# Designing a nanobody against a Myroides tetratricopeptide repeat protein

The target, a tetratricopeptide repeat protein from Myroides or one domain of it: MDIKTQSDQNILEQKILNHNLAINHLELAIKYHFDASRYFENGDIDKAIECNAKAQDSTNKAVEYSSKIDHNHLSK

The starting binder, a 117-residue nanobody (VHH): QVQLVESGGGLVQPGGSLRLSCAASRSLDDAYQVGWYRQAPGKERESVASHTKFGRTYYADSVKGRFTISRDNAKNTVYLQMNSLKPEDTAVYYCTTLDIERARYSWGQGTQVTVSS

Predicted structure:
């Protein structure tokens, strides 16, 4: 595969960006799930619900960016 | 928006060490991932090391055990300590930050590292 074309280079850079966006959103989701679990254990229900919502949002964003990786194809 | 300025590159003999610095124009508290990429002549740019806001690090297999990324948010500076340098480490090294809210990278202009006898 020849990836010297400008279009191929732009697609490759977008795939790399989407991978890194997914990585960072997964890390946020992990953080928020830990926080939510701790707040539930401590009886801080309102904070637990808020953190759970943030965990779900970050998870959804990670899936969104991950799905974009295969949307565009490099030229042959 | 954020400007990144790398420094600390130069010519070094195999087995030597260099420490790259990257000064950021804004607080790194907003940068979820900071990292170093490198590009050798005729090669694609490759990730060397990254450091997330929450302390997770990643290293390319070719540099693992020899390079260490760190950040000092009080100084708005990212570092790459490079030990046991090899000729294949010769490249332009770029500092990056990832803005996850804007879904884009910021890049510095690069600093040349040359490992040669």
């Amino acid at each position: 595969m020849d990836i010297k074309t400008q279009s191929d280079q732009n697609i490759l850079e977008q795939k790399i960006l989407n991978h890194n966006l997914a990585i960072n959103h997964l890390e946020l989701a992990i953080k928020y799930h830990f926080d939510a679990s701790r707040y539930f254990e401590n009886g801080d229900i309102d904070k637990a619900i808020e953190c759970n919502a943030k965990a779900q949002d970050s998870t959804n964003k990670a899936v969104e960016y991950s799905s974009k990786i295969d949307h565009n194809h490099l030229s042959k | 928006q954020v400007q990144l300025v790398e420094s600390g590159g130069g010519l070094v003999q195999p087995g030597g060490s260099l420490r790259l610095s990257c000064a950021a124009s804004r607080s790194l508290d907003d940068a979820y991932q900071v990292g170093w990429y490198r590009q050798a002549p005729g090669k694609e740019r490759e990730s060397v090391a990254s450091h997330t806001k929450f302390g997770r690090t990643y290293y390319a297999d070719s540099v693992k055990g020899r390079f260490t990324i760190s950040r000092d948010n009080a100084k708005n500076t990212v570092y790459l300590q490079m030990n046991s340098l090899k000729p294949e480490d010769t490249a332009v090294y770029y500092c990056t930050t990832l803005d996850i809210e804007r879904a884009r990278y910021s890049w510095g202009q690069g600093t040349q590292v040359t490992v040669s006898s």

The site is helical and comprises target I16, L17, N20, L21, I23, N24, H25, E27, L28, K31 and Y65, a mix of greasy and polar side chains. Numbering runs sequentially along each chain and follows no antibody scheme.

Every structure and binding outcome here is predicted; nothing is measured. Each variant is built on and compared with the baseline, the best design up to that point. All mutations are in the binder, whose binding loops are CDR1, CDR2 and CDR3.

## The three binding loops

The R56N change in CDR2 seems to do nothing for predicted binding. A long, positive side chain becomes a short, neutral amide, but neither the starting design nor this variant settles into a reliable position on the target. The baseline stays.

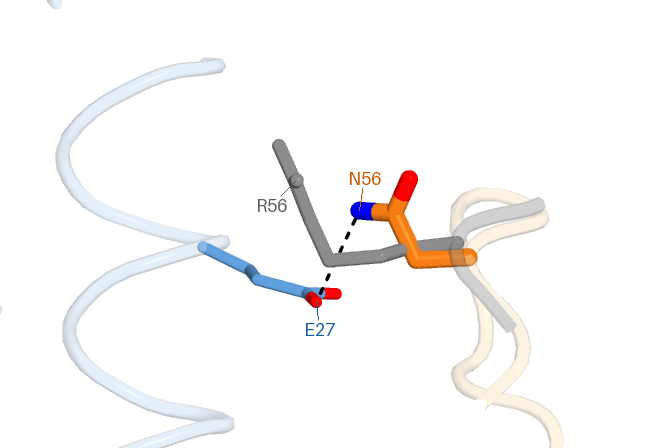
R56N near target E27, with the old side chain in gray, the new one in orange and target residues in blue. Throughout, dashed lines are the polar contacts of just the one model drawn; only those that persist from model to model count as bonds in the text.

Put simply, Q33R in CDR1 is predicted to make this binder stick less tightly. Arginine adds length and positive charge, but with neither design convincingly docked, no contact explains the decline. The baseline keeps Q33.

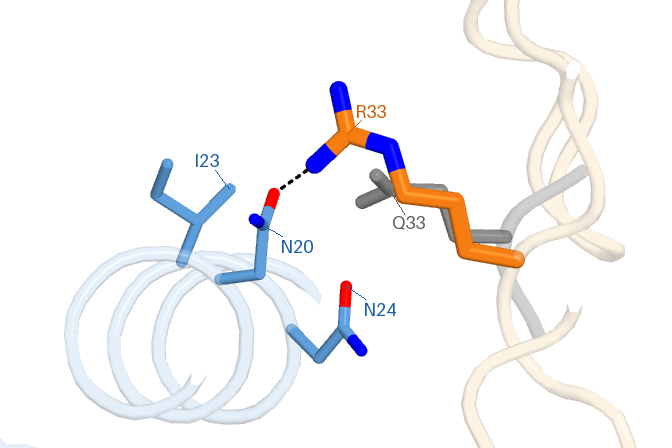
Q33R with target N20, I23 and N24.

What is modeled next is F54R in CDR2 with I100L and R104L in CDR3, and the set appears to impair binding. The placement remains uncertain, so the contacts offer no explanation, and no single mutation can be blamed. All three are dropped.

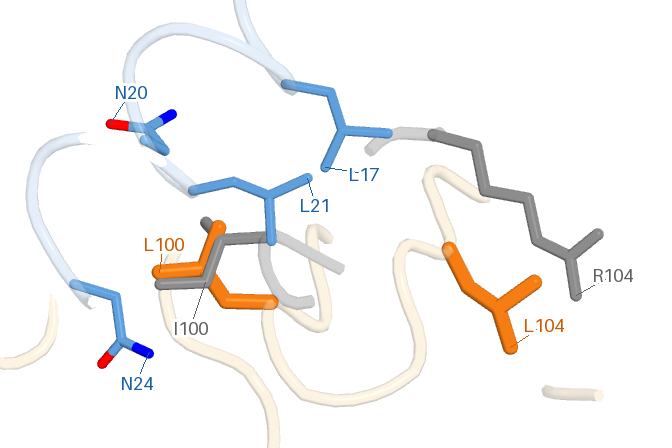
I100L and R104L with target L17, N20, L21 and N24, the old binder laid onto the new pose.

R104K in CDR3 is likely a wash for predicted binding. Lysine preserves the positive charge, and the binder still finds no dependable orientation. The starting design remains the baseline.

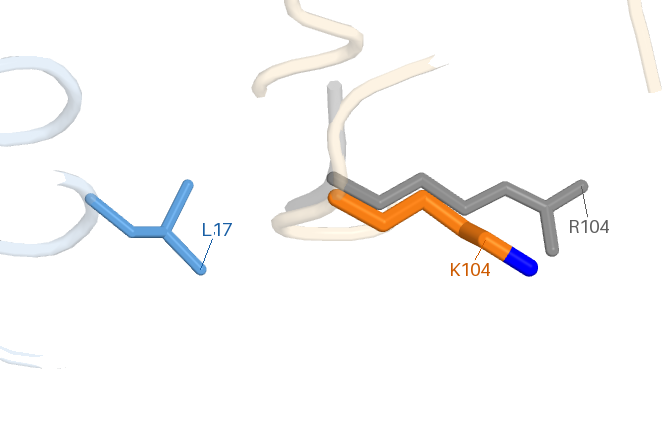
R104K near target L17.

## CDR2 and the helical face

The combined T52M, K53V and F54V change in CDR2 seems to help predicted binding greatly. A credible pose now emerges. Binder M52 rests against target I23 and N24, V53 contacts N24 and hydrogen-bonds to it through the backbone, and V54 lies against E27 and L28.

Methionine and the compact valines plausibly let the loop sit close to the helix and cover its nonpolar atoms. The credit belongs to the trio, which enters the baseline.

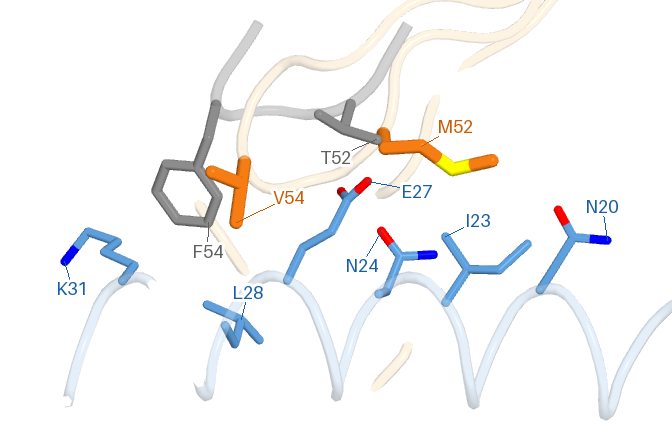
T52M and F54V with target I23, N24, E27, L28 and their neighbors.

V54I and Y58R in CDR2, with L98N in CDR3, are predicted to make the binder stick far less tightly. In the baseline, V54 meets target E27 and L28, Y58 grazes I23 and E27, and L98 nestles against L17, N20 and L21. The variant cannot be placed reliably. Putting polar asparagine against two leucines is a plausible cause, though the other mutations may contribute. None is kept.

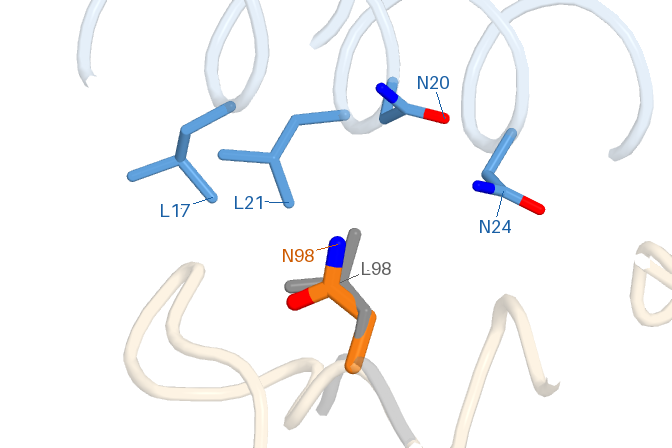
L98N with target L17, N20, L21 and N24, the variant laid onto the earlier design's pose.

## CDR1 and the contacts in CDR2 and CDR3

Here the modeled mutation is D30G in CDR1, and it appears to enhance binding. Neither residue touches the target consistently, so contacts do not explain the gain. Removing a charge or allowing new backbone angles might help the loop indirectly. G30 joins the baseline.

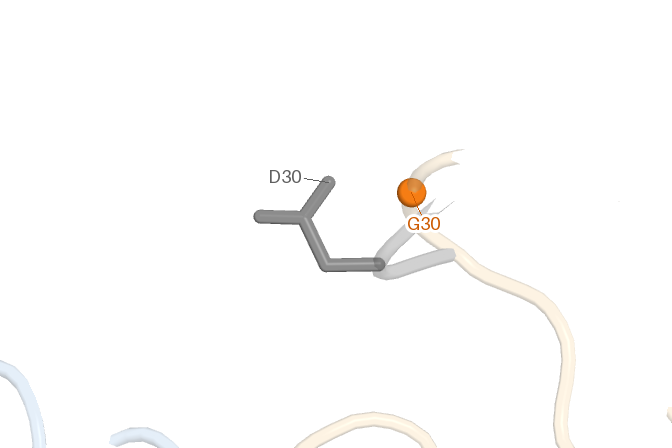
D30G, with no target residue close enough to be drawn.

R56N, tried on this baseline, is likely a major setback for predicted binding. Binder R56 lies along target E27 and forms a salt bridge, a pairing of opposite charges. Neutral asparagine cannot supply that, and the pose becomes uncertain. This particular baseline appears to depend on the arginine, which stays.

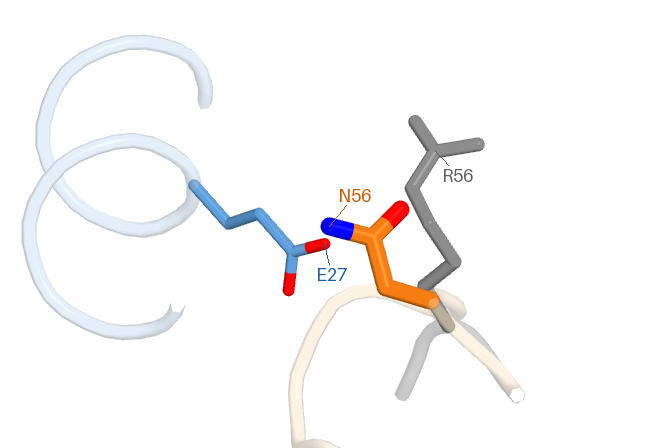
R56N near target E27, the variant laid onto the earlier design's pose.

The Y105G change in CDR3 seems to make little difference to predicted binding. Binder Y105 leans on target L17 and hydrogen-bonds to N20, whereas glycine makes no lasting contact. An interaction visible in a model can therefore contribute little overall. The baseline retains Y105.

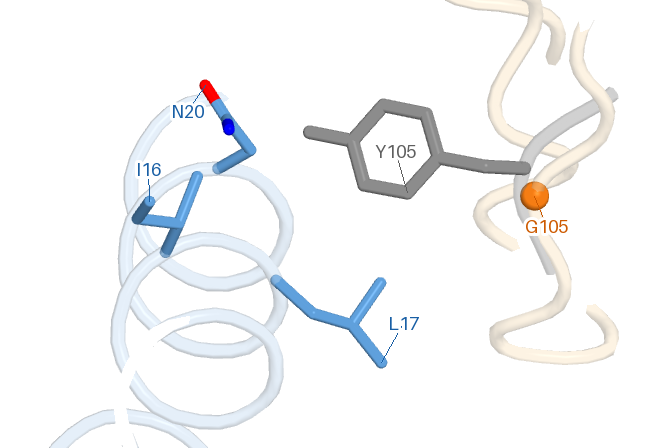
Y105G with target I16, L17 and N20.

Put simply, I100W in CDR3 is expected to loosen the binder's grip greatly. Binder I100 fits against target L21 and N24, and with tryptophan no trustworthy pose remains. The large, rigid ring system may be too bulky here. I100 stays.

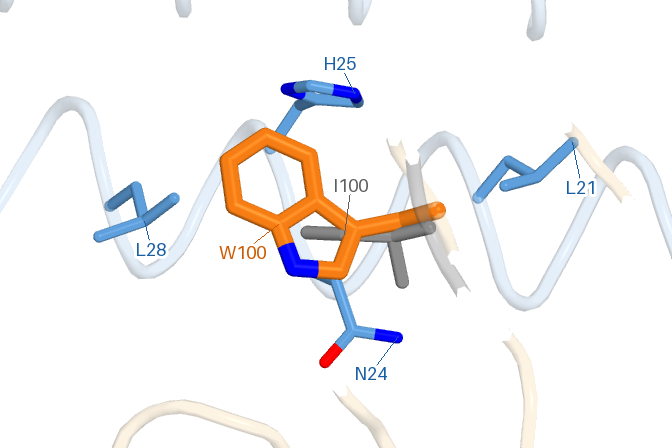
I100W with target L21, N24, H25 and L28.

The next model pairs A31G in CDR1 with R56N, and the pair appears to enhance binding. Binder position 31 has no consistent target contact before or after. N56 still lies against target E27, with a hydrogen bond replacing the salt bridge. Both mutations enter the baseline.

This variant differs from the preceding R56N variant only by A31G, so the glycine appears to make N56 workable, perhaps by letting the loops adjust. Whether asparagine beats arginine alongside G31 is untested. A mutation's effect can depend on residues that never touch the target.

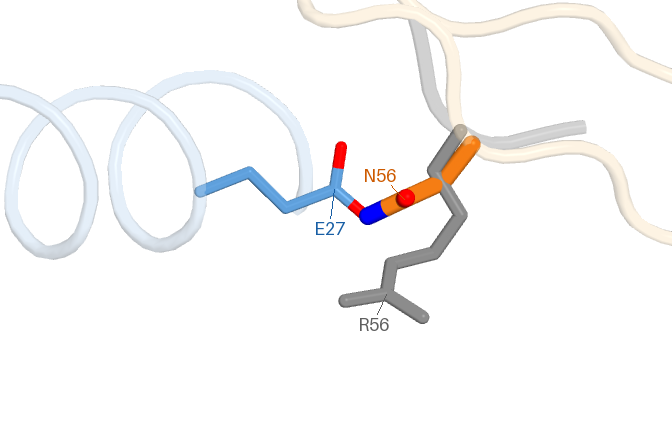
R56N beside target E27.

## Around target N20 and N24

V53S in CDR2 with L98M in CDR3 is likely a large setback for predicted binding. Binder S53 keeps the backbone hydrogen bond to target N24 and trades valine's packing for a further hydrogen bond. M98 retains leucine's contacts with N20 and L21 and also reaches L17.

These added contacts do not account for the decline. Lost nonpolar packing at 53 or a more flexible side chain at 98 might, but the two are not separated. Both are discarded.

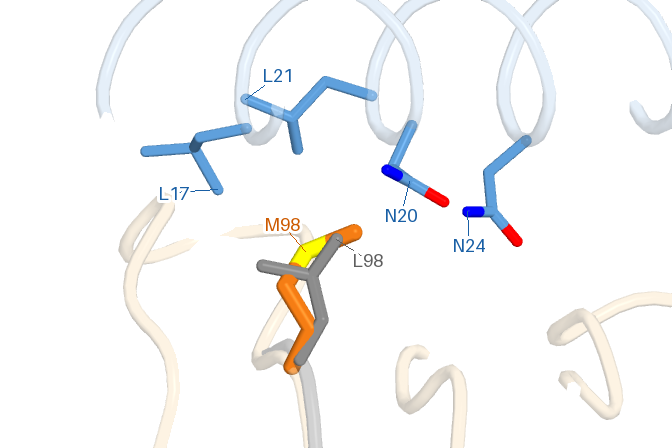
L98M with target L17, N20, L21 and N24.

The Q33E change seems to hurt predicted binding. Binder Q33 hydrogen-bonds to target N20 and N24 and rests against N20, while E33 keeps only the bond to N24. Glutamine's amide both donates and accepts hydrogen bonds. Glutamate is nearly the same shape but is charged and only accepts, which probably suits these asparagines less well. Q33 stays.

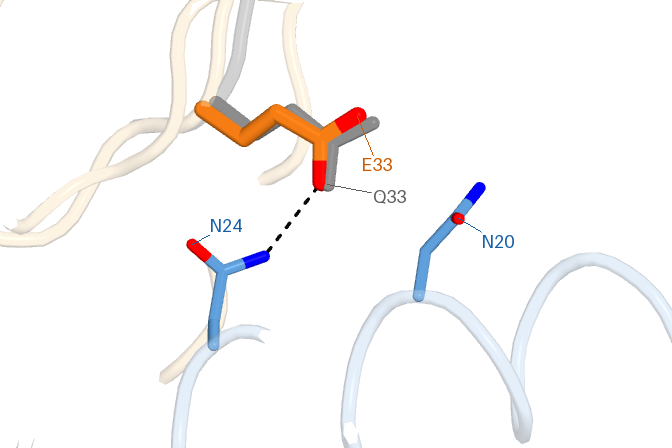
Q33E with target N20 and N24.

Together, Q33Y, V54Y and Y105F are predicted to make the binder stick much less tightly. They replace the amide linking target N20 and N24, enlarge the residue against E27 and L28, and remove the hydroxyl from the ring beside L17 and N20. The docking becomes unreliable. Since Y105G was tolerated on an earlier baseline, the two new tyrosines are the likelier suspects, but this is unresolved. The baseline stands.

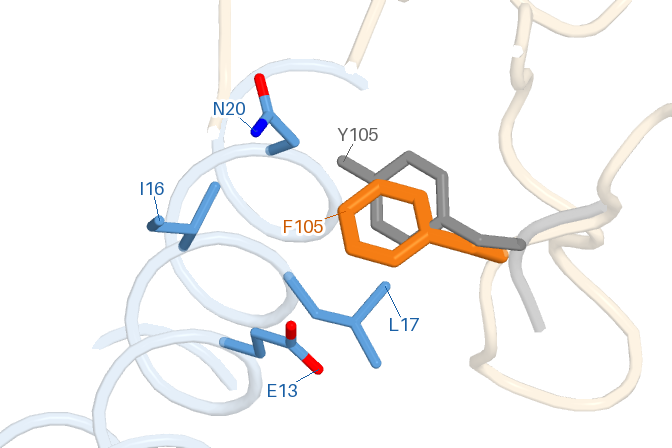
Y105F with target E13, I16, L17 and N20.

What is modeled in this case is Q33K, and it appears to impair binding severely. Lysine keeps a hydrogen bond to target N20 but merely rests against N24. CDR2 also rearranges its contacts: binder V53 and V54 gain backbone hydrogen bonds to target E27 and V53 reaches L28, while M52 and Y58 lose their hold on E27.

Lysine's charged tip only donates hydrogen bonds. Taken with Q33E, this suggests that the position favors a neutral group able to play both roles. Q33 is retained.

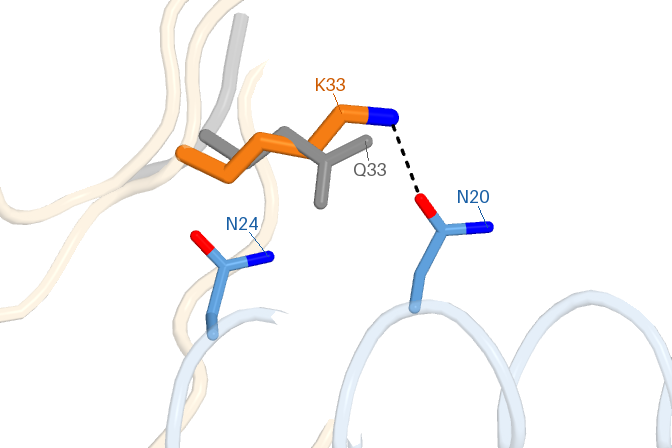
Q33K with target N20 and N24.

## The target's leucines and E27

V54E and Y58R in CDR2, with A103L in CDR3, are likely a major setback for predicted binding. In the baseline, V54 sits against target E27 and L28, Y58 hydrogen-bonds to E27, and A103 touches L21. The variant has no dependable placement. Glutamate could be repelled by E27 and leucine could crowd L21, but neither effect is isolated from the loss of Y58. All are dropped.

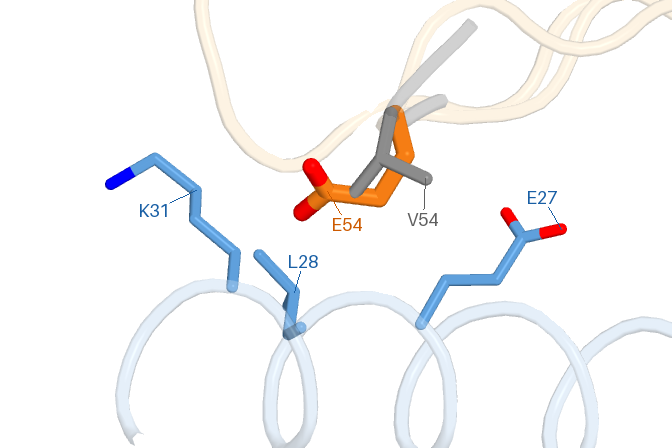
V54E with target E27, L28 and K31.

The combination of Y58H, L98F and I100V seems to hurt predicted binding badly. It shortens the residue bonded to target E27, puts a ring against N20 and L21, and trims the side chain against L21 and N24. With the pose now uncertain, a poorer fit around L21 is only one possible explanation. The baseline is unchanged.

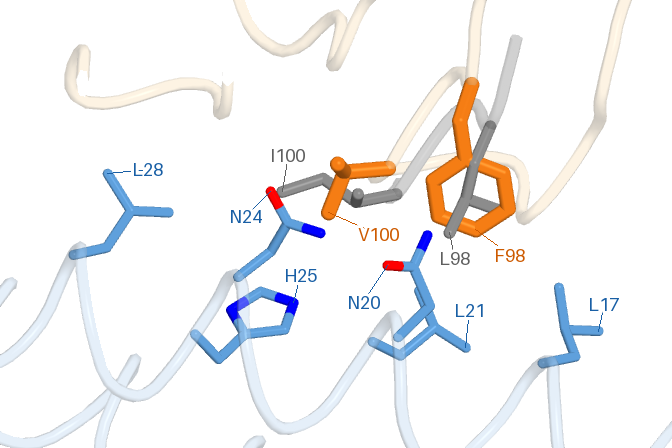
L98F and I100V with target L17, N20, L21, N24, H25 and L28.

Put simply, I100F with Y105A is expected to make the binder stick far less tightly. Binder F100 keeps the contacts with target L21 and N24 and extends to H25 and L28. A105 loses the hydrogen bond to N20 and only brushes L17. In the binder's framework, Y37 now meets target I16 and hydrogen-bonds to N20, and R45 forms a salt bridge with target E13.

These contacts suggest that the binder has shifted. Given the I100W and Y105G results, a ring at 100 is the likelier problem, though it is not isolated here. Neither mutation is kept.

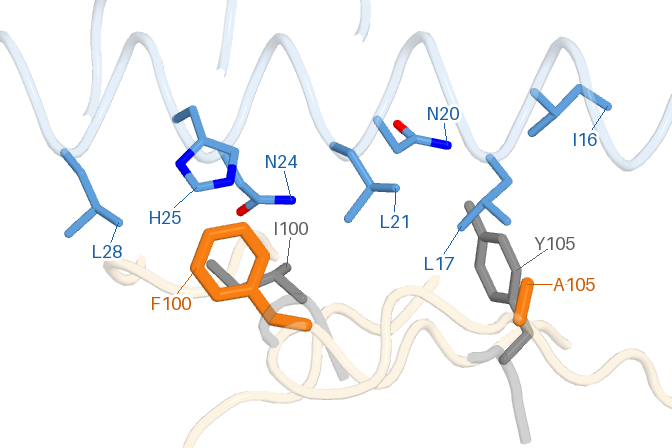
I100F and Y105A with target L17, N20, L21, N24, H25 and L28.

Modeled alone, V53M appears to impair binding. Methionine preserves the packing and backbone hydrogen bond with target N24 and reaches L28, while binder I100 gains contact with target H25. The contacts do not explain the loss, although compact, branched valine may hold the loop's shape better. V53 stays.

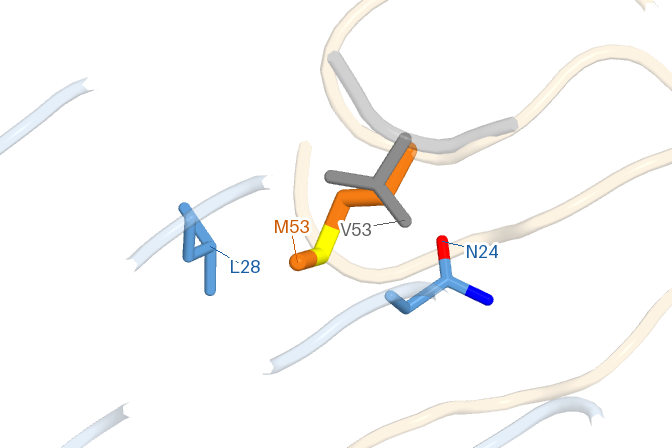
V53M with target N24 and L28.

## The assembled interface

The best design carries D30G, A31G, T52M, K53V, F54V and R56N. It is predicted to bind far better than the start, with moderate confidence in the modeled interface.

Its sequence: QVQLVESGGGLVQPGGSLRLSCAASRSLDGGYQVGWYRQAPGKERESVASHMVVGNTYYADSVKGRFTISRDNAKNTVYLQMNSLKPEDTAVYYCTTLDIERARYSWGQGTQVTVSS

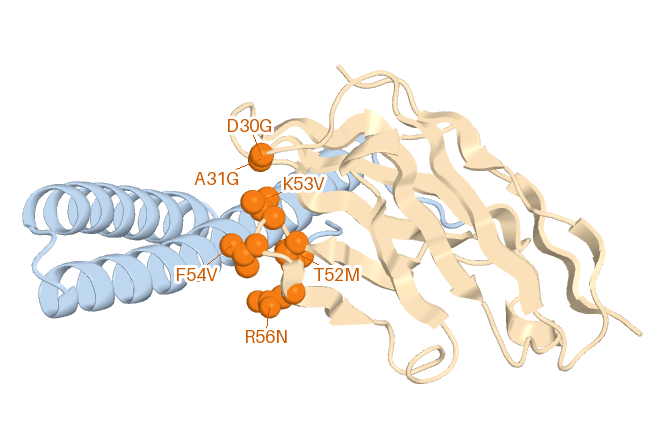
The final complex, with the target in pale blue, the binder in pale orange and side chains that differ from the start as orange spheres.

## What this target wants

The predictions favor a close nonpolar fit along the helix, with neutral hydrogen-bonding partners for its polar residues. In CDR2, binder M52 covers target I23, N24 and E27, V53 holds N24, and V54 meets E27 and L28. In CDR3, L98, I100 and A103 gather around target L21. Aliphatic side chains of these sizes are favored, although much of the evidence comes from combined mutations.

Binder position 33 favors glutamine, which links target N20 and N24. Target E27 takes hydrogen bonds from binder Y58 and N56, but asparagine at 56 is favored only alongside G31. Glycines at binder 30 and 31 appear to help indirectly, while the contacts of Y105 seem dispensable.

The predictions argue against charge at 33, aromatic rings at 100 and methionine at 53, and more tentatively against replacing V54, Y58 or L98. Extra contacts alone are a poor guide, since several variants reach more of the target and are still predicted to bind less well.